User: The target is uridine kinase from Bacillaceae.

Target sequence: METIIRDIVHQREKNKPFIIGIDGLGGAGKTTCAKCLQHALISKGMKVVLLHMDDFIHPKRIRYNHEKADWHCYYYLQWRYDYILKNILKPIQLGEEIHCTVEIYDKFQDNYFLKQLDIDNQTILIIEGVFIQRPLLRDYFHYVIYLHVSKEKRLKRVLKRDTYIGDWSMILEKYENRYFPAEDIYVSQCCPDEKADYVVGKV

Starting binder: MTNEEKLKRLGEIFKFLIENDNLSEEERKAVKEEAKELAEQLSGDVTKEGARLARVYARLIRHFFGIDIDLSKLKVVDD

Backbone model:
């Protein structure tokens, strides 16, 4: 944590927003890490906004397209990348401040609600999510942390966590058909542990 | 041990493994070897539920330990 904070302070330019990515496969602990980093930076007097990639996903009829394999839907149809690029990443890359409402996915209604988003030139923006080092996104991040957690540890966590899917059989089927194949493609194509600025848990 | 007893023990092993983050390497190896041995010894008649559980445990063994278990020796029997 202290090394990460020191790197951020050294790399941050005055009067420009700074975007930190927290990357990791499912069950790696990205949300917990992001909240810890946010609290640590706020305690040092910084203005920090935290966004979750899973707030910017398509509705179920798109994410679960019966004409495509589950892993294809997850890798290619899950996230509203054009929305995130247009409304958040590209404006910040151009040096603009953000003062707008954005659509946040409501998993209970399978629709969106509006949330105020304010990012000024003093703001550190943390974005956590899977696959954030894909080529269409990677260069927008000024600093990327990759959480390297073994498949065994991640599987234990998800078998305990994802009981909304059902029993172990149902959780395993969803992961085998949807999440694991997409994750294998991501690791193979994007090499996230090599591309990140900092890797946590490398053995 | 019967198939039913083996399947019950496998369930206990995986509940223990999943709920415990602090297993020593020796404990993990013992869990792995017992799970492998029990699963490989599954053969003969099982109920539909027994076959379902066997498939779940074989998949867990594959994911946690990297071992493929052959369940072709099981025969599903109905009442």
């Amino acid at each position: 944590m202290e090394t990460i904070i020191r790197d951020i302070v050294h790399q941050r330019e005055k009067n420009k927003p700074f975007i930190i990515g927290i990357d990791g496969l499912g069950g790696a602990g990205k949300t917990t890490c992001a909240k810890c980093l946010q609290h640590a930076l706020i305690s040092k007097g910084m203005k920090v906004v935290l966004l979750h990639m899973d707030d910017f996903i398509h509705p179920k009829r798109i994410r679960y397209n019966h004409e495509k394999a589950d892993w294809h839907c997850y890798y290619y149809l899950q996230w509203r990348y054009d929305y995130i690029l247009k409304n958040i990443l590209k404006p910040i890359q151009l040096g603009e401040e953000i003062h707008c409402t954005v659509e946040i996915y409501d998993k209970f209604q399978d629709n969106y609600f509006l949330k105020q988003l304010d990012i000024d030139n003093q703001t550190i923006l943390i974005i956590e999510g899977v696959f954030i080092q894909r080529p269409l996104l990677r260069d927008y991040f000024h600093y990327v942390i990759y959480l390297h957690v073994s498949k065994e540890k991640r599987l234990k966590r998800v078998l305990k966590r994802d009981t909304y899917i059902g029993d172990w059989s149902m959780i395993l089927e969803k992961y085998e058909n949807r999440y694991f194949p997409a994750e294998d493609i991501y690791v193979s194509q994007c090499c996230p542990d090599e591309k990140a600025d900092y890797v946590v848990g490398k053995v | 041990m019967t198939n039913e007893e083996k399947l019950k023990r496998l369930g206990e092993i995986f509940k223990f493994l999943i709920e415990n983050d602090n297993l020593s390497e020796e404990e993990r190896k013992a869990v792995k070897e017992e799970a492998k041995e029990l699963a490989e010894q599954l053969s003969g008649d099982v109920t539909k539920e027994g076959a379902r559980l066997a498939r779940v445990y074989a998949r867990l063994i594959r994911h946690f330990f990297g071992i493929d278990i052959d369940l072709s020796k099981l025969k599903v029997v109905d009442d």

All structures and effects on binding here are model predictions, with no experiment behind them.

The first round is R52T, in the binder's helix 3, where R52 forms a salt bridge with target D167. Is it worth keeping?

Advisor: Not especially; predicted binding barely changes, so the starting design remains the reference. T52 only grazes target S169, but binder L53 and Y57 now meet target I165, perhaps offsetting the lost bridge.

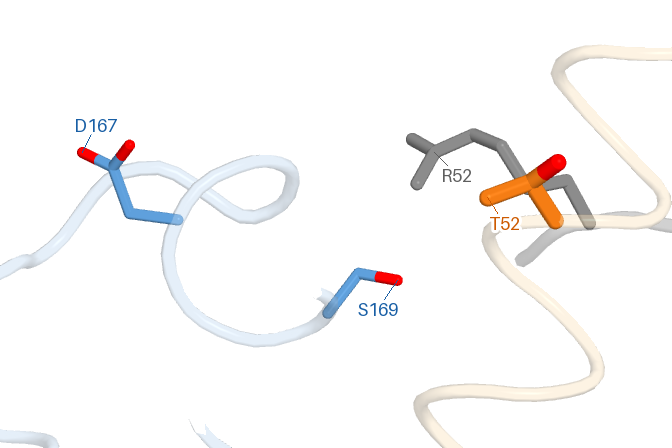
R52T near target D167 and S169, with the old side chain gray, the new one orange and target residues blue. These views use one predicted model apiece and draw its polar contacts as dashes; the discussion ignores those that don't recur across predictions.

User: Imagine F14R/L60I. Binder F14, in helix 1, and L60, in helix 3, both rest against target W168, and L60 also touches L172. How would affinity compare?

Advisor: Predicted affinity is far lower, with no reliable binding mode. Adding charge and changing a side chain's branching may spoil the hydrophobic cover over W168, though either substitution could be responsible.

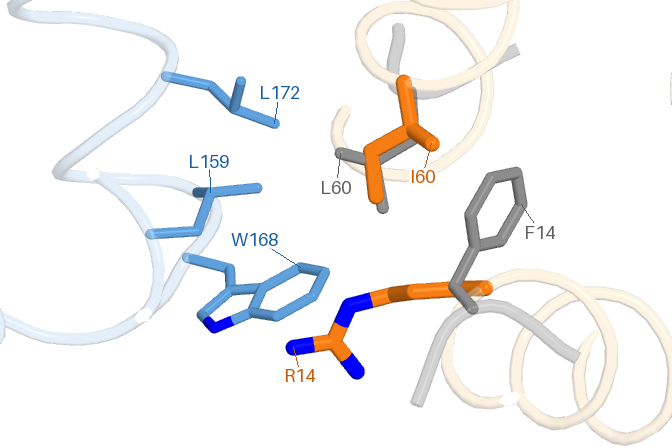
F14R/L60I with target L159, W168 and L172.

User: What does D21S/F64L do? Binder D21, in a loop, pairs with target K160, while F64, in helix 3, contacts target E152, L155, K156 and L159.

Advisor: Nothing notable; the modelled interaction holds, and the reference stays. S21 just brushes K156, binder N20 loses its hydrogen bond, and L64 retains all but the L159 contact. Leucine probably supplies enough hydrophobic bulk.

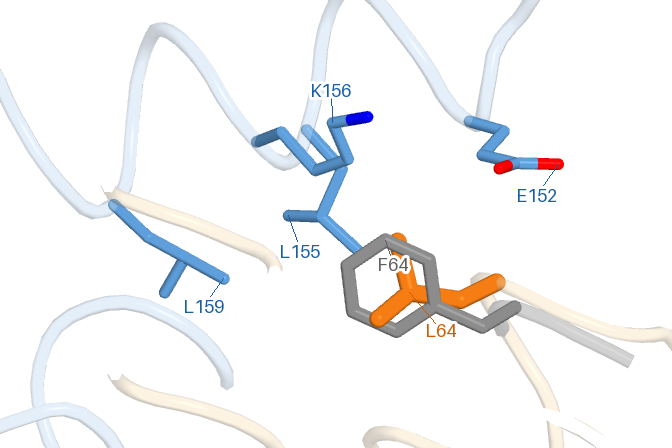
F64L with target E152, L155, K156 and L159.

User: Would F64Q, at that same four-residue patch, be worth adopting?

Advisor: No, predicted binding declines sharply, and no dependable pose emerges. Since leucine is tolerated, the likely problem is a polar amide against the target's leucines.

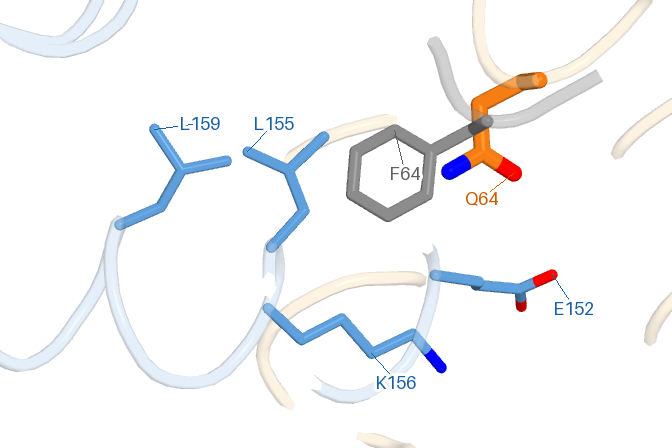
F64Q overlaid on the reference pose, with target E152, L155, K156 and L159.

User: Binder N20, in the loop, makes a backbone hydrogen bond with target K156. How does N20Q compare?

Advisor: Expected affinity is roughly unchanged, so the reference stands. Q20 keeps the bond, which plausibly depends little on the side chain, and binder R28 gains packing against target E152.

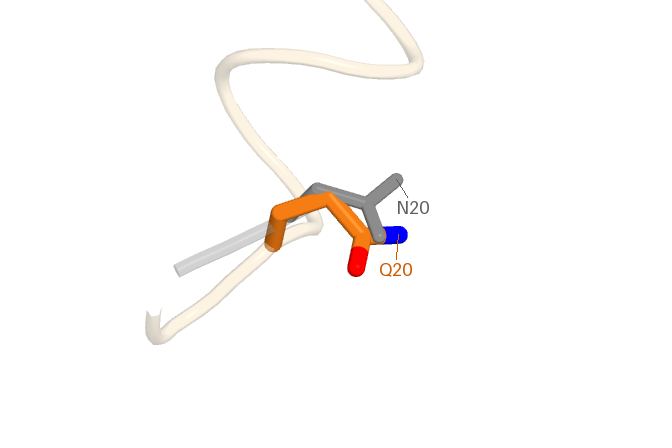
N20Q, with no target residue near enough to draw.

User: What does L17Q/I18F do? In binder helix 1, L17 lies against target K156, and I18 against L159, K160 and W168.

Advisor: It greatly loosens the predicted interaction, leaving the pose uncertain. Phenylalanine may crowd the space around position 18 while glutamine removes hydrophobic surface, but their effects cannot be separated.

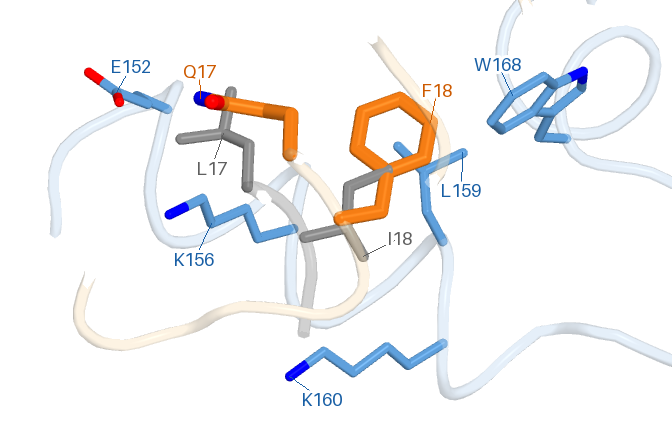
L17Q/I18F with target E152, K156, L159, K160 and W168.

User: Is L17Q/R59E worth keeping? Besides L17's contact with target K156, this alters binder R59 in helix 3, which bridges to target E176, touches L172 and hydrogen-bonds to the S169 backbone.

Advisor: No, predicted binding declines. Q17 still touches K156 and adds a hydrogen bond to target E152, but E59 puts negative charge beside E176. Repulsion is a plausible cause, though neither substitution appears alone.

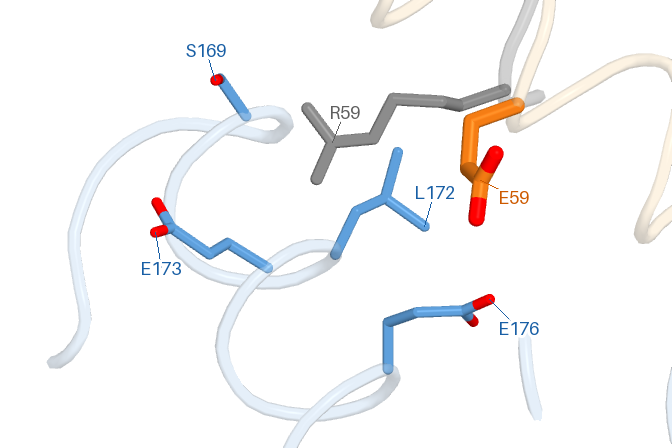
R59E with target S169, L172, E173 and E176.

User: Picture N20E, at the loop residue with the backbone bond to target K156. How would affinity compare?

Advisor: Predicted affinity is comparable, and the reference is unchanged. As with glutamine, the bond survives and binder R28 packs against target E152, suggesting a tolerant position.

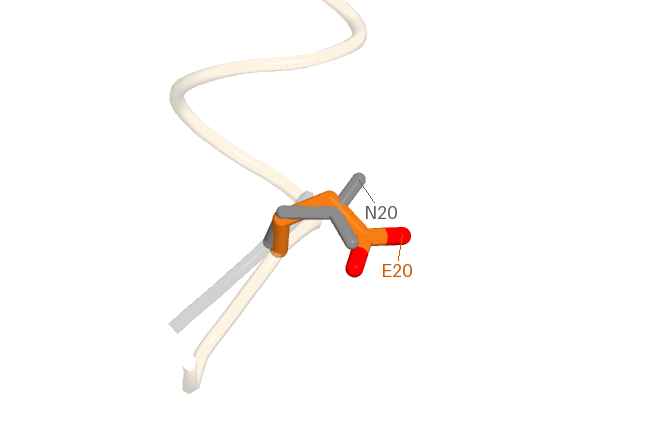
N20E, with no target residue within drawing range.

User: What does F14L/I18K do? Both original binder residues touch target W168, and I18 also meets L159 and K160.

Advisor: It loosens the modelled interaction. Those contacts persist and K18 adds a backbone hydrogen bond to K160, but binder F64 loses L159. The smaller leucine, or a lysine near the positive K160, may fit less well.

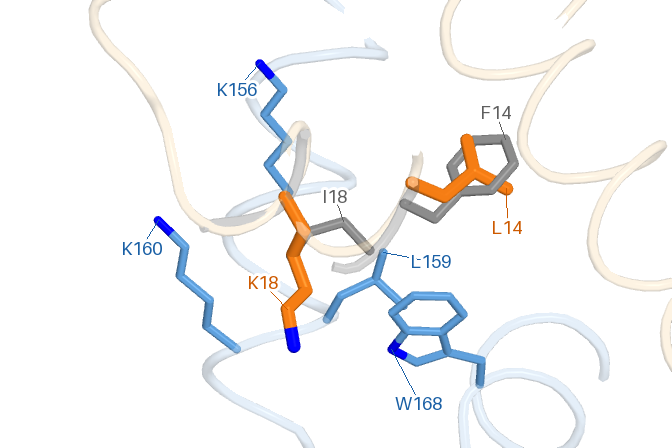
F14L/I18K with target K156, L159, K160 and W168.

User: Would L17Y, replacing the binder leucine against target K156, be worth adopting?

Advisor: Yes, predicted binding improves, and this becomes the reference. Y17 packs against target E152 and K156, hydrogen-bonds to E152 and makes a backbone bond with K156. Tyrosine likely suits these long charged residues, offering a ring for their carbon chains and a hydroxyl for the carboxylate.

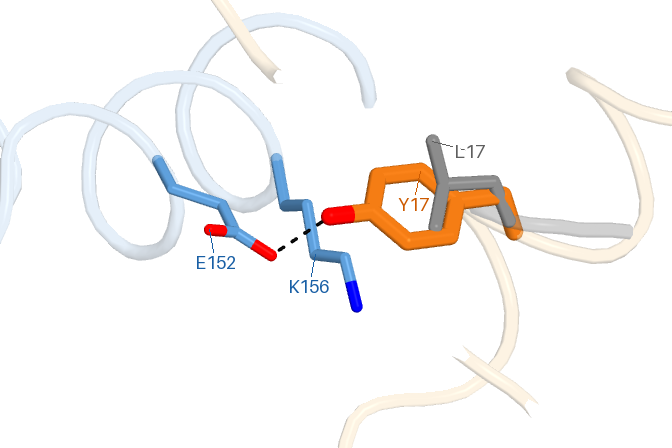
L17Y with target E152 and K156.

User: Imagine adding R28H/H63I. Binder R28, in helix 2, packs and pairs with target E152. H63, in helix 3, touches target L155, E176 and F180, and hydrogen-bonds to E176. How would affinity compare?

Advisor: Computed affinity is much lower. H28 has no lasting target contact and I63 keeps only L155, although binder I18 gains target K156. Losing polar partners for both glutamates probably contributes.

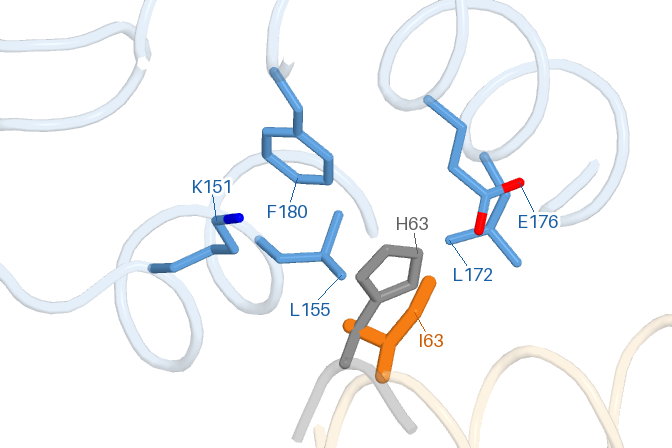
H63I with target K151, L155, L172, E176 and F180.

User: What about R59I/H63I? Binder R59 now bridges to target E173 and E176 and touches L172, while H63 contacts L155, E176 and F180.

Advisor: The predicted interaction loosens. I59 lies against L172 and E176, and I63 against L155 alone. Binder V56 gains target W168, but F14 loses it and F64 loses L159. Isoleucines cannot supply salt bridges or side-chain hydrogen bonds, which may explain the decline.

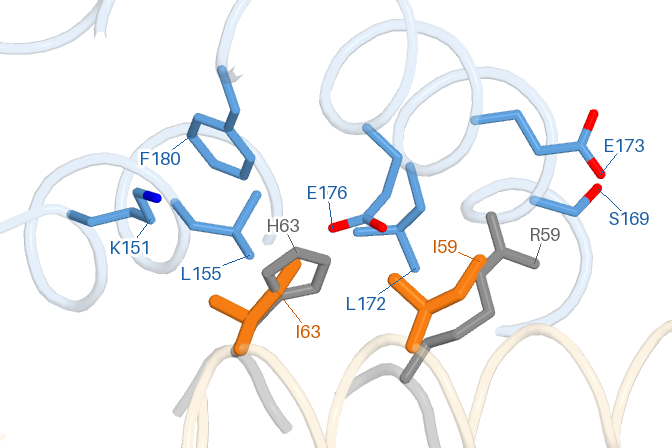
R59I/H63I with target K151, L155, S169, L172, E173, E176 and F180.

User: Is V56I/F64R worth keeping? In binder helix 3, V56 touches target S169, and F64 covers E152, L155, K156 and L159.

Advisor: No, predicted binding drops steeply, without a trustworthy pose. This echoes F64Q and suggests that position 64 needs a hydrophobic residue, though V56I may contribute.

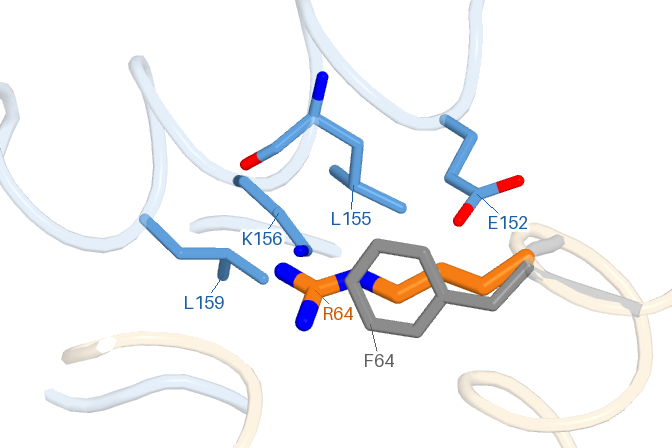
F64R overlaid on the reference pose, with target E152, L155, K156 and L159.

User: Consider L53E/V56L, both in binder helix 3. L53 makes no consistent target contact, and V56 touches target S169. How would affinity compare?

Advisor: Predicted affinity is higher, so both carry forward into the new reference. E53 has no consistent contact either, while L56 reaches target W168 as well as S169. Binder R59 trades its E173 bridge for a hydrogen bond to the S169 backbone. Leucine's longer reach may help, but the gain belongs to the pair.

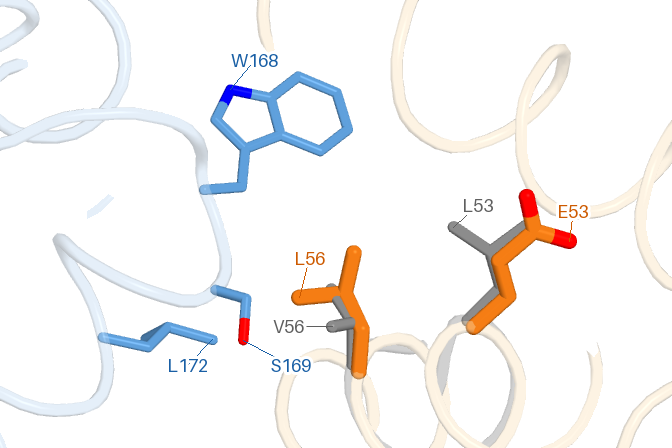
L53E/V56L with target W168, S169 and L172.

User: What does E19L/R62M do? Binder E19, in helix 1, only skims target K160, and R62, in helix 3, forms a salt bridge with target E176.

Advisor: It loosens the modelled interaction. L19 settles against K160, but M62 has no sustained contact, and binder R59 loses its bond to the S169 backbone. The added packing apparently cannot make up for those losses.

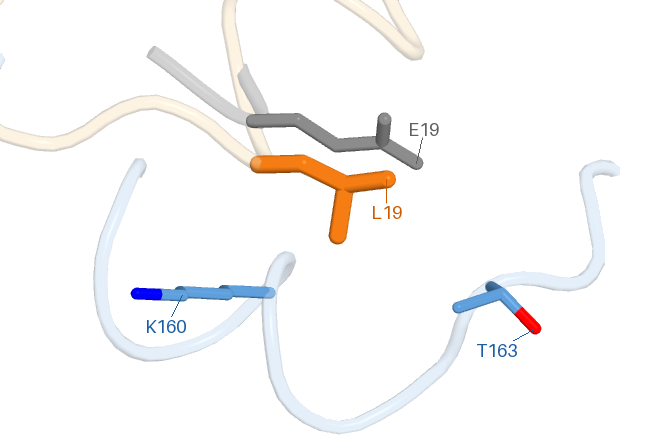
E19L with target K160 and T163.

User: Which design is best overall, and what does this target want?

Advisor: The best carries L17Y/L53E/V56L. It is predicted to bind far better than the start, with a confidently modelled interface.

Final binder: MTNEEKLKRLGEIFKFYIENDNLSEEERKAVKEEAKELAEQLSGDVTKEGAREARLYARLIRHFFGIDIDLSKLKVVDD

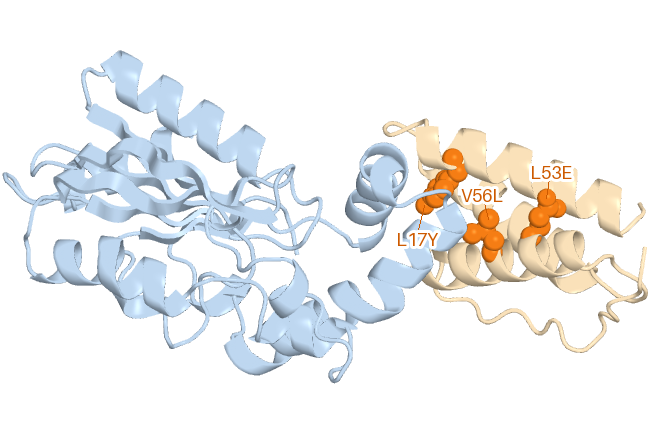
The final complex, with the target pale blue, the binder pale orange and side chains differing from the start as orange spheres.

The predictions favor a hydrophobic center: binder F14, I18, L56 and L60 around target W168, and F64 against L155 and L159, where leucine also seems acceptable. Around it, they favor tyrosine at binder position 17 for target E152 and K156, R28 to pair with E152, and R59, R62 and H63 to engage E176. Binder position 20 is tolerant, and the salt bridges from D21 and R52 appear replaceable.

They disfavor polar or charged residues in the center, especially at 64, and acidic or purely hydrophobic replacements facing E176. Most of these preferences rest on paired substitutions; only L17Y and F64Q shift predicted binding on their own.